# Shaping a minibinder for a Moraxellaceae ATP-binding protein

The target is an ATP-binding protein from Moraxellaceae, or possibly one domain of it.

Target sequence: MELIIFVGCQASGKSTFFKQYFSDTHIRLNLDMLKTRHREKIFFQACLEAKQKFVVDNTNPSKLDRKIYIQQAKNADFKVIAYYFESFLDDALLRNEQRKGKAKIPRVGVISTFKKLEQPELDEGFDEIYRVSIDQENDFNVRLIGQRE

Starting minibinder: NEEESEEEREEKIELLLEGIEELQAFMEAAEKGESTDGYVEFIYDLAPDAAEFSANPEELEEKVEEFDESEEVDFESMLKMFMILIKAIYKAI

Modelled complex:
Amino acid sequence: MELIIFVGCQASGKSTFFKQYFSDTHIRLNLDMLKTRHREKIFFQACLEAKQKFVVDNTNPSKLDRKIYIQQAKNADFKVIAYYFESFLDDALLRNEQRKGKAKIPRVGVISTFKKLEQPELDEGFDEIYRVSIDQENDFNVRLIGQRE
Amino acid sequence: NEEESEEEREEKIELLLEGIEELQAFMEAAEKGESTDGYVEFIYDLAPDAAEFSANPEELEEKVEEFDESEEVDFESMLKMFMILIKAIYKAI
Repeated sequence: MELIIFVGCQASGKSTFFKQYFSDTHIRLNLDMLKTRHREKIFFQACLEAKQKFVVDNTNPSKLDRKIYIQQAKNADFKVIAYYFESFLDDALLRNEQRKGKAKIPRVGVISTFKKLEQPELDEGFDEIYRVSIDQENDFNVRLIGQRE
Repeated sequence: NEEESEEEREEKIELLLEGIEELQAFMEAAEKGESTDGYVEFIYDLAPDAAEFSANPEELEEKVEEFDESEEVDFESMLKMFMILIKAIYKAI
């Protein structure tokens, strides 16, 4: 069984990617949908107990934020896979520097999340790490960038 | 030291402005009758940073725990959390 952890800012394409790649096979855990971390913990544990394939679709910016998910999943003998949505992250600072004046969209705390964002690494306990980018035609490009064994 | 203090102050101001902008978007969505569910993760992302700057992080953490244990998360409860967190950051400046 597998747990997939998305890593990336809001507006990085995570929910669209889930719908395209995982919606037929994986349950989605998303904090905005679940409303509270208490509920998230309940469903997270239920997926582990049921041996259900699932995706944690949150920003998950730091290694500390990810540690709780990885530890529990590895203890339940789940394969743990990261999908890193980096392409939107690289553009965030340039867009913020180019934004002056009053017309701005304060969608999500991109700057704060970006400052916290740590690229996923195998030493966190991930079995595989994929990098996701969006090309000029709005198609996803997925590349394996790390693998155990 | 003064450069480190100014850098820390700038970080708090940036976080405050981000919180205010997100609160505005949240309130605009509610006014338009749109879903406000997309702002829950931001509340949880803001809380640890607000607690780090707070003079009384234990009290702030208790408020987050009350929100986390609530049976209903609605506009009023989310607005209260936004205001609690933003106020904590503002007071730290």

Every structure and effect described here comes from computational prediction rather than measurement.

## Around the binder's second helix

What do E18->N and D68->K do to binding strength? The binder's E18, in helix 1, rests against target G109, while D68, in helix 3, hydrogen-bonds to the backbone of target R37 and H38.

Predicted binding strength falls sharply, and the starting design remains the baseline. The variant has no reliable placement. Lysine probably suits this positive stretch poorly, although either change could be responsible.

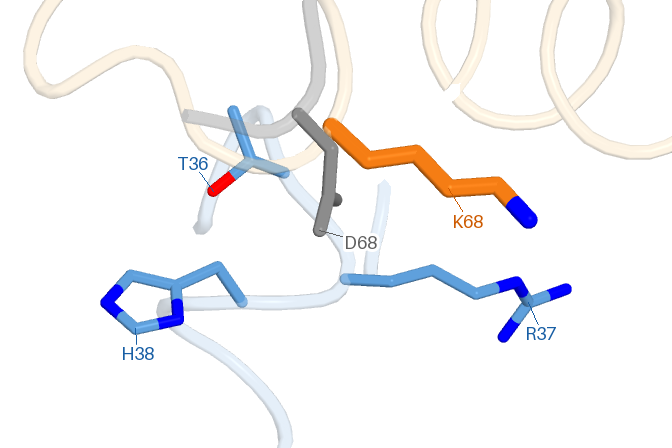
D68->K is overlaid on the earlier pose, with the old side chain gray, the new one orange, and target T36, R37 and H38 blue. Each close-up shows one of several predicted models, with close polar atoms joined by dashes; the text follows the consensus of the predictions, so the two can differ.

How does P48->E affect affinity? This helix 2 proline has no consistent contact with the target.

Predicted affinity increases, and the change joins the baseline. E48 lies near target D65, another negative charge, so the contacts don't explain the gain. Removing a proline may help the helix form.

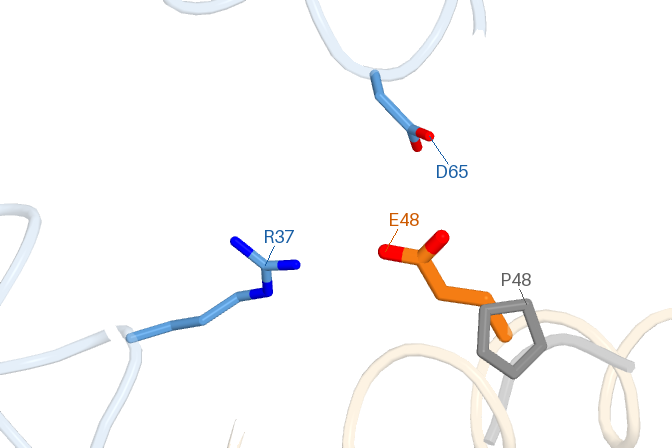
P48->E is shown with target R37 and D65.

So if I introduce A25->E and Y39->F, does binding go down? A25, in helix 1, has no regular partner, and Y39, in helix 2, only grazes target D32.

Yes, predicted binding drops steeply, and neither change is kept. No dependable bound structure emerges to show why.

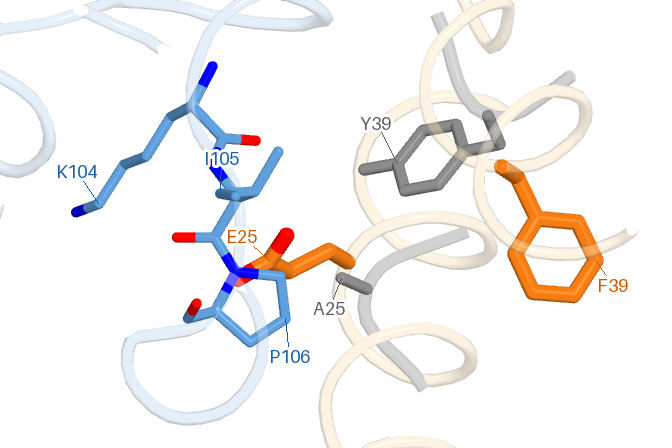
A25->E and Y39->F are overlaid on the earlier pose beside target K104, I105 and P106.

Is binding lower or higher after S35->D? This loop serine makes no lasting contact with the target.

Neither: the prediction is essentially the same, so the baseline keeps serine. The aspartate finds no partner either, which probably explains the indifference.

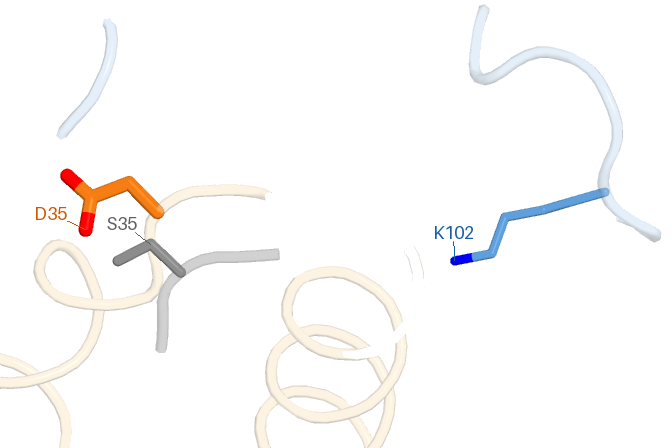
S35->D is shown with target K102.

What impact do D37->E, V40->T and E48->K, all in helix 2, have on binding strength? D37 forms a salt bridge with target K35, V40 sits against target L31 and K35, and E48 is near target D65.

Computed binding strength decreases greatly, and the baseline stands. The binder shifts: E37 pairs with target R99 but approaches the negative D32, T40 loses a backbone hydrogen bond to that aspartate, and K48 pairs with target D65. The new salt bridges apparently cannot offset the disturbance around helix 2.

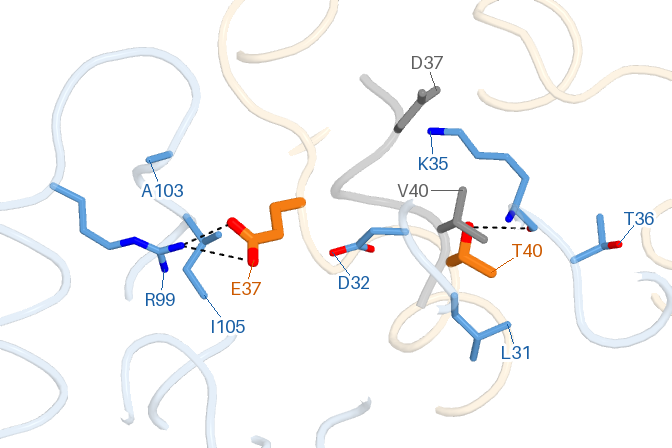
V40->T and D37->E are shown with target L31, D32, K35, T36, R99, A103 and I105.

## The target's P106 loop and L31 patch

What is the effect on affinity of E22->L, S35->D and Y39->F? Neither E22, in helix 1, nor S35 has a consistent partner, and Y39 just brushes target D32.

Modelled affinity increases, and all three enter the baseline. L22 and F39 both settle against target P106, D35 skims target A103, and the binder's F42 now meets target Q10 and I105. Nonpolar cover for this loop is a plausible reason, though this step singles out no one change.

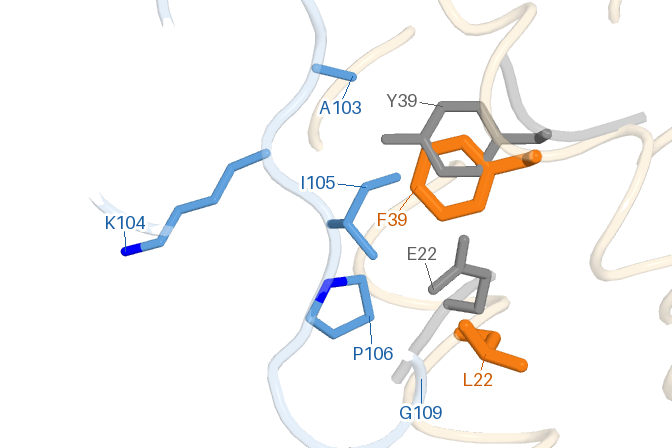
Y39->F and E22->L are shown with target A103, K104, I105, P106 and G109.

If I add A55->N and F67->Y, does binding drop? A55 is a loop residue without a target partner, and F67, in helix 3, lightly touches target K35 and T36.

No, it is predicted to go up, and both are carried forward. N55 still has no partner and Y67 only grazes target K35. The binder's F39 gains contact with target I105, but the changed residues offer no clear explanation.

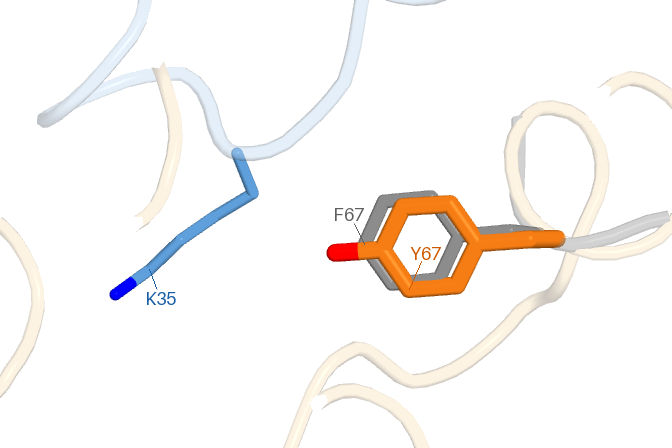
F67->Y is shown with target K35.

Does binding end up lower or higher with E34->K, V40->A and E41->L? Loop residue E34 touches target A103, and V40 nestles among target L31, D32 and K35. E41, in helix 2, meets target L31 and N58 and hydrogen-bonds to both the side chain and backbone of target T59.

Much lower, by prediction, so the baseline is unchanged. The variant has no convincing bound position. Leucine cannot make those side-chain hydrogen bonds and alanine fills less space than valine, so both may contribute, as may the charge reversal.

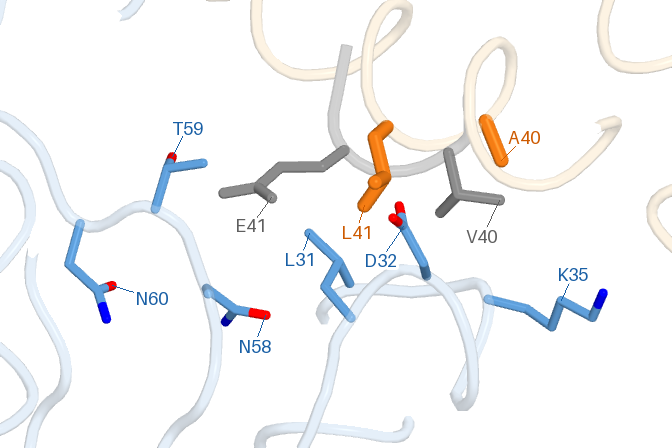
E41->L and V40->A are overlaid on the earlier pose beside target L31, D32, K35, N58, T59 and N60.

How does binding strength respond to A25->E and D45->L? A25 now rests on target P106, while D45, in helix 2, scarcely reaches target T113 and K116.

Predicted binding strength is about the same, and neither is adopted. E25 hydrogen-bonds to the backbone of target R107 and V108, and L45 meets target P61. Losses elsewhere, including binder F39's contact with target I105, may cancel the gains. E25 and F39 coexist here, so their earlier poor showing seems to depend on context.

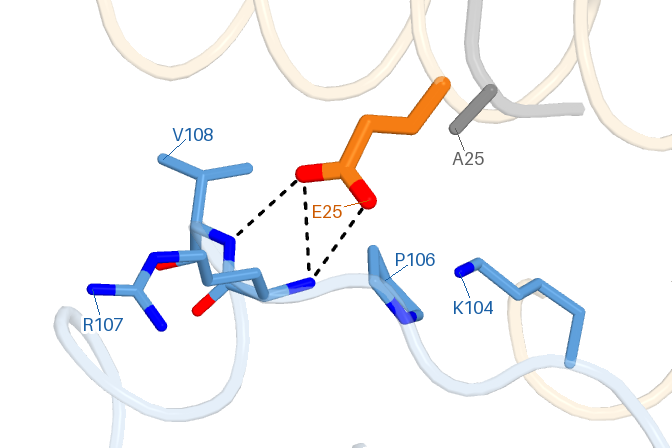
A25->E is shown with target K104, P106, R107 and V108.

What happens to affinity with F39->T, V40->I and Y44->R? F39 covers target I105 and P106, and V40 sits by target L31, D32 and K35. Y44, also in helix 2, lies against target L31, T36 and R37, hydrogen-bonding to the arginine's backbone.

Expected affinity decreases sharply, and the changes are dropped. No trustworthy placement is found. Losing two aromatic rings and putting a positive charge beside target R37 are plausible causes, but this step cannot separate them from the bulkier isoleucine.

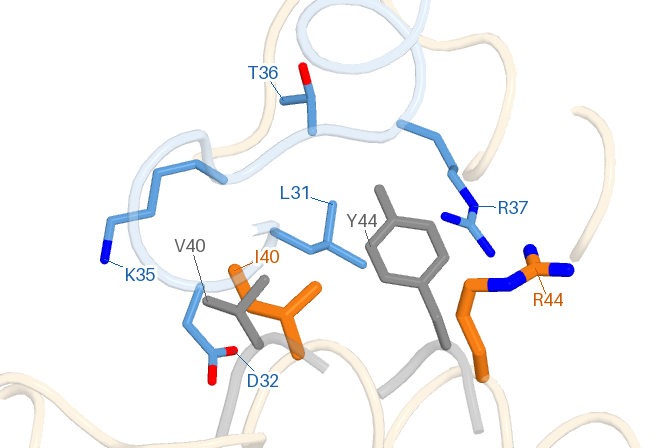
V40->I and Y44->R are shown with target L31, D32, K35, T36 and R37.

## The target's K35 to R39 stretch and the surface by Q10

So if I make A25->F, D49->Y and V73->T, does binding go down? A25 touches target P106, D49 in helix 2 forms a salt bridge with target K116, and loop residue V73 leans on target K35.

Yes, computed binding drops a long way, and the baseline stays. All three keep their neighbours, and T73 adds a hydrogen bond to target R39, but Y49 cannot form the salt bridge. That loss may matter, along with binder E18 and E21 losing contacts with target S112 and V108.

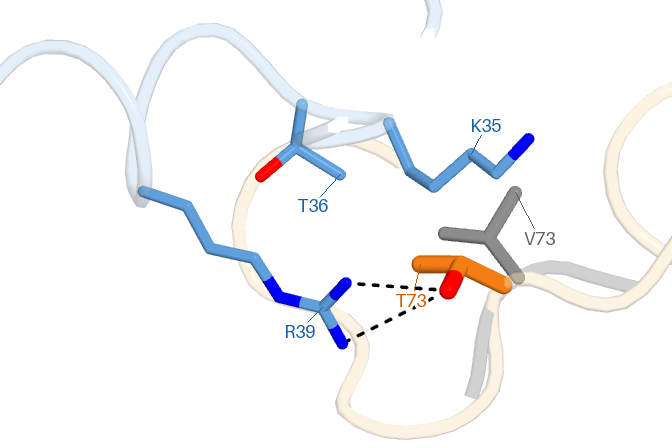
V73->T is shown with target K35, T36 and R39.

Is binding lower or higher after F42->T? This helix 2 ring lies against target Q10, I105 and G109.

Neither: predicted binding hardly moves, and F42 stays. Threonine only brushes target I105, which suggests that the ring contributes less than its contacts imply.

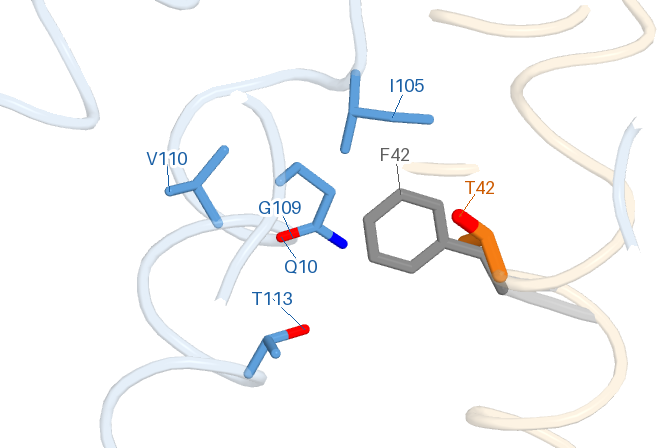
F42->T is shown with target Q10, I105, G109, V110 and T113.

What do D68->E and F82->L mean for binding strength? D68 holds the backbone of target R37 and H38, while F82, in helix 4, has no regular target contact.

Modelled binding strength decreases, so neither is kept. E68 retains the hydrogen bonds but leans on target T36 instead of R37, and binder D35 and F39 lose contacts with target A103 and I105. The longer side chain may nudge the binder, though L82 could also contribute.

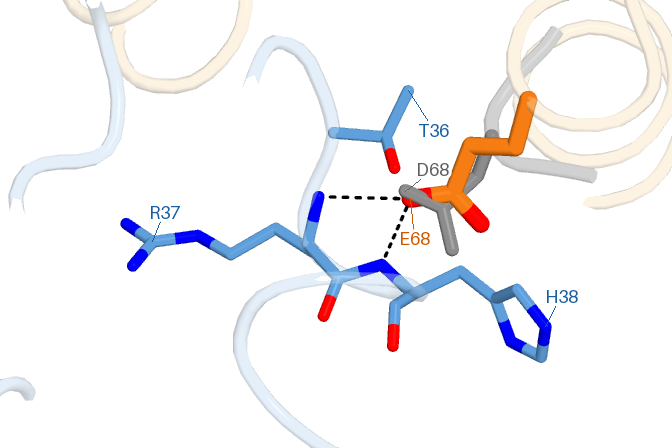
D68->E is shown with target T36, R37 and H38.

How is affinity affected by pairing F42->T with D74->N? F42 contacts target Q10, I105 and G109, and loop residue D74 has no lasting partner.

There is no discernible effect on predicted affinity, and the baseline holds. T42 again skims target I105 and N74 remains unengaged, so both positions seem to tolerate these changes.

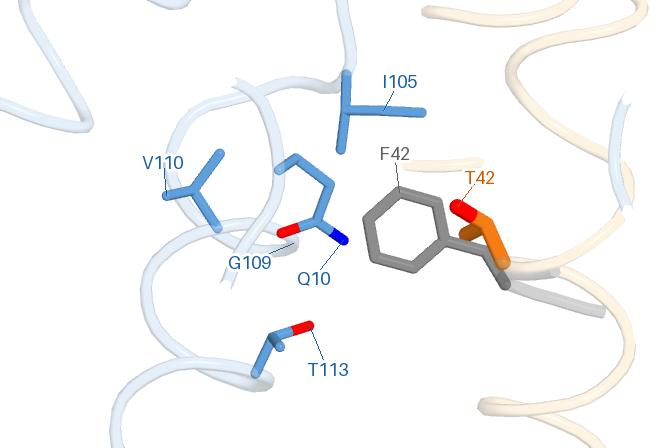
F42->T appears beside target Q10, I105, G109, V110 and T113.

And if I introduce D68->E alone, does binding go down? The aspartate sits against target R37 and H38 and bonds to their backbone.

Yes, it is predicted to drop, and D68 stays. Glutamate again keeps the bonds while moving toward target T36, and binder E71 loses its backbone hydrogen bond to target R39. Since the charge is unchanged, the extra length is the likely cost.

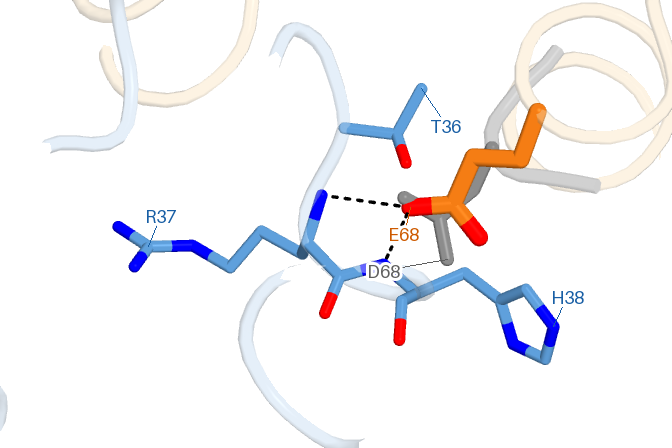
D68->E appears beside target T36, R37 and H38.

## The interface as a whole

The best design carries E22->L, S35->D, Y39->F, P48->E, A55->N and F67->Y. It is predicted to bind far better than the start, with a confidently modelled interface.

Final sequence: NEEESEEEREEKIELLLEGIELLQAFMEAAEKGEDTDGFVEFIYDLAEDAAEFSNNPEELEEKVEEYDESEEVDFESMLKMFMILIKAIYKAI

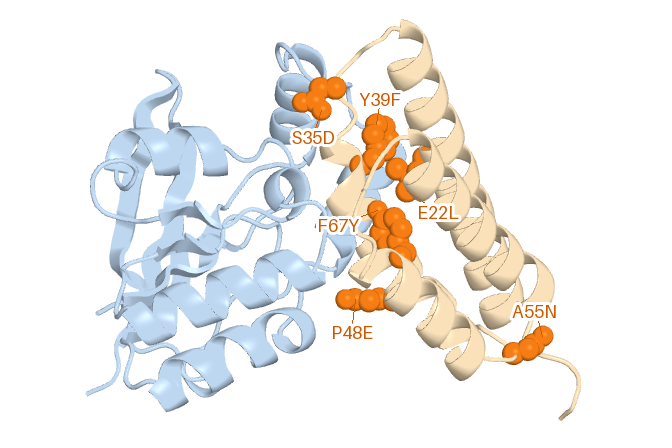
The final complex shows the target in pale blue and the binder in pale orange, with side chains that differ from the start as orange spheres.

The predictions favor a binder centred on helix 2, with compact, nonpolar V40 and aromatic Y44 against target L31, E41 hydrogen-bonding to target T59, and acidic D37 and D49 paired with target K35 and K116. Every step that alters these binder residues fares much worse in prediction, though always with several changes at once.

On one flank, the predictions favor nonpolar L22 and F39 around target P106. On the other, they favor the short acidic D68 at the backbone of target R37 and H38. Binder position 48 does better with glutamate than proline, while position 42 accepts a smaller side chain. They argue against lengthening D68, stripping hydrogen bonds or packing from the 40, 41 and 44 cluster, and trading established salt bridges for new ones that come with a shifted pose.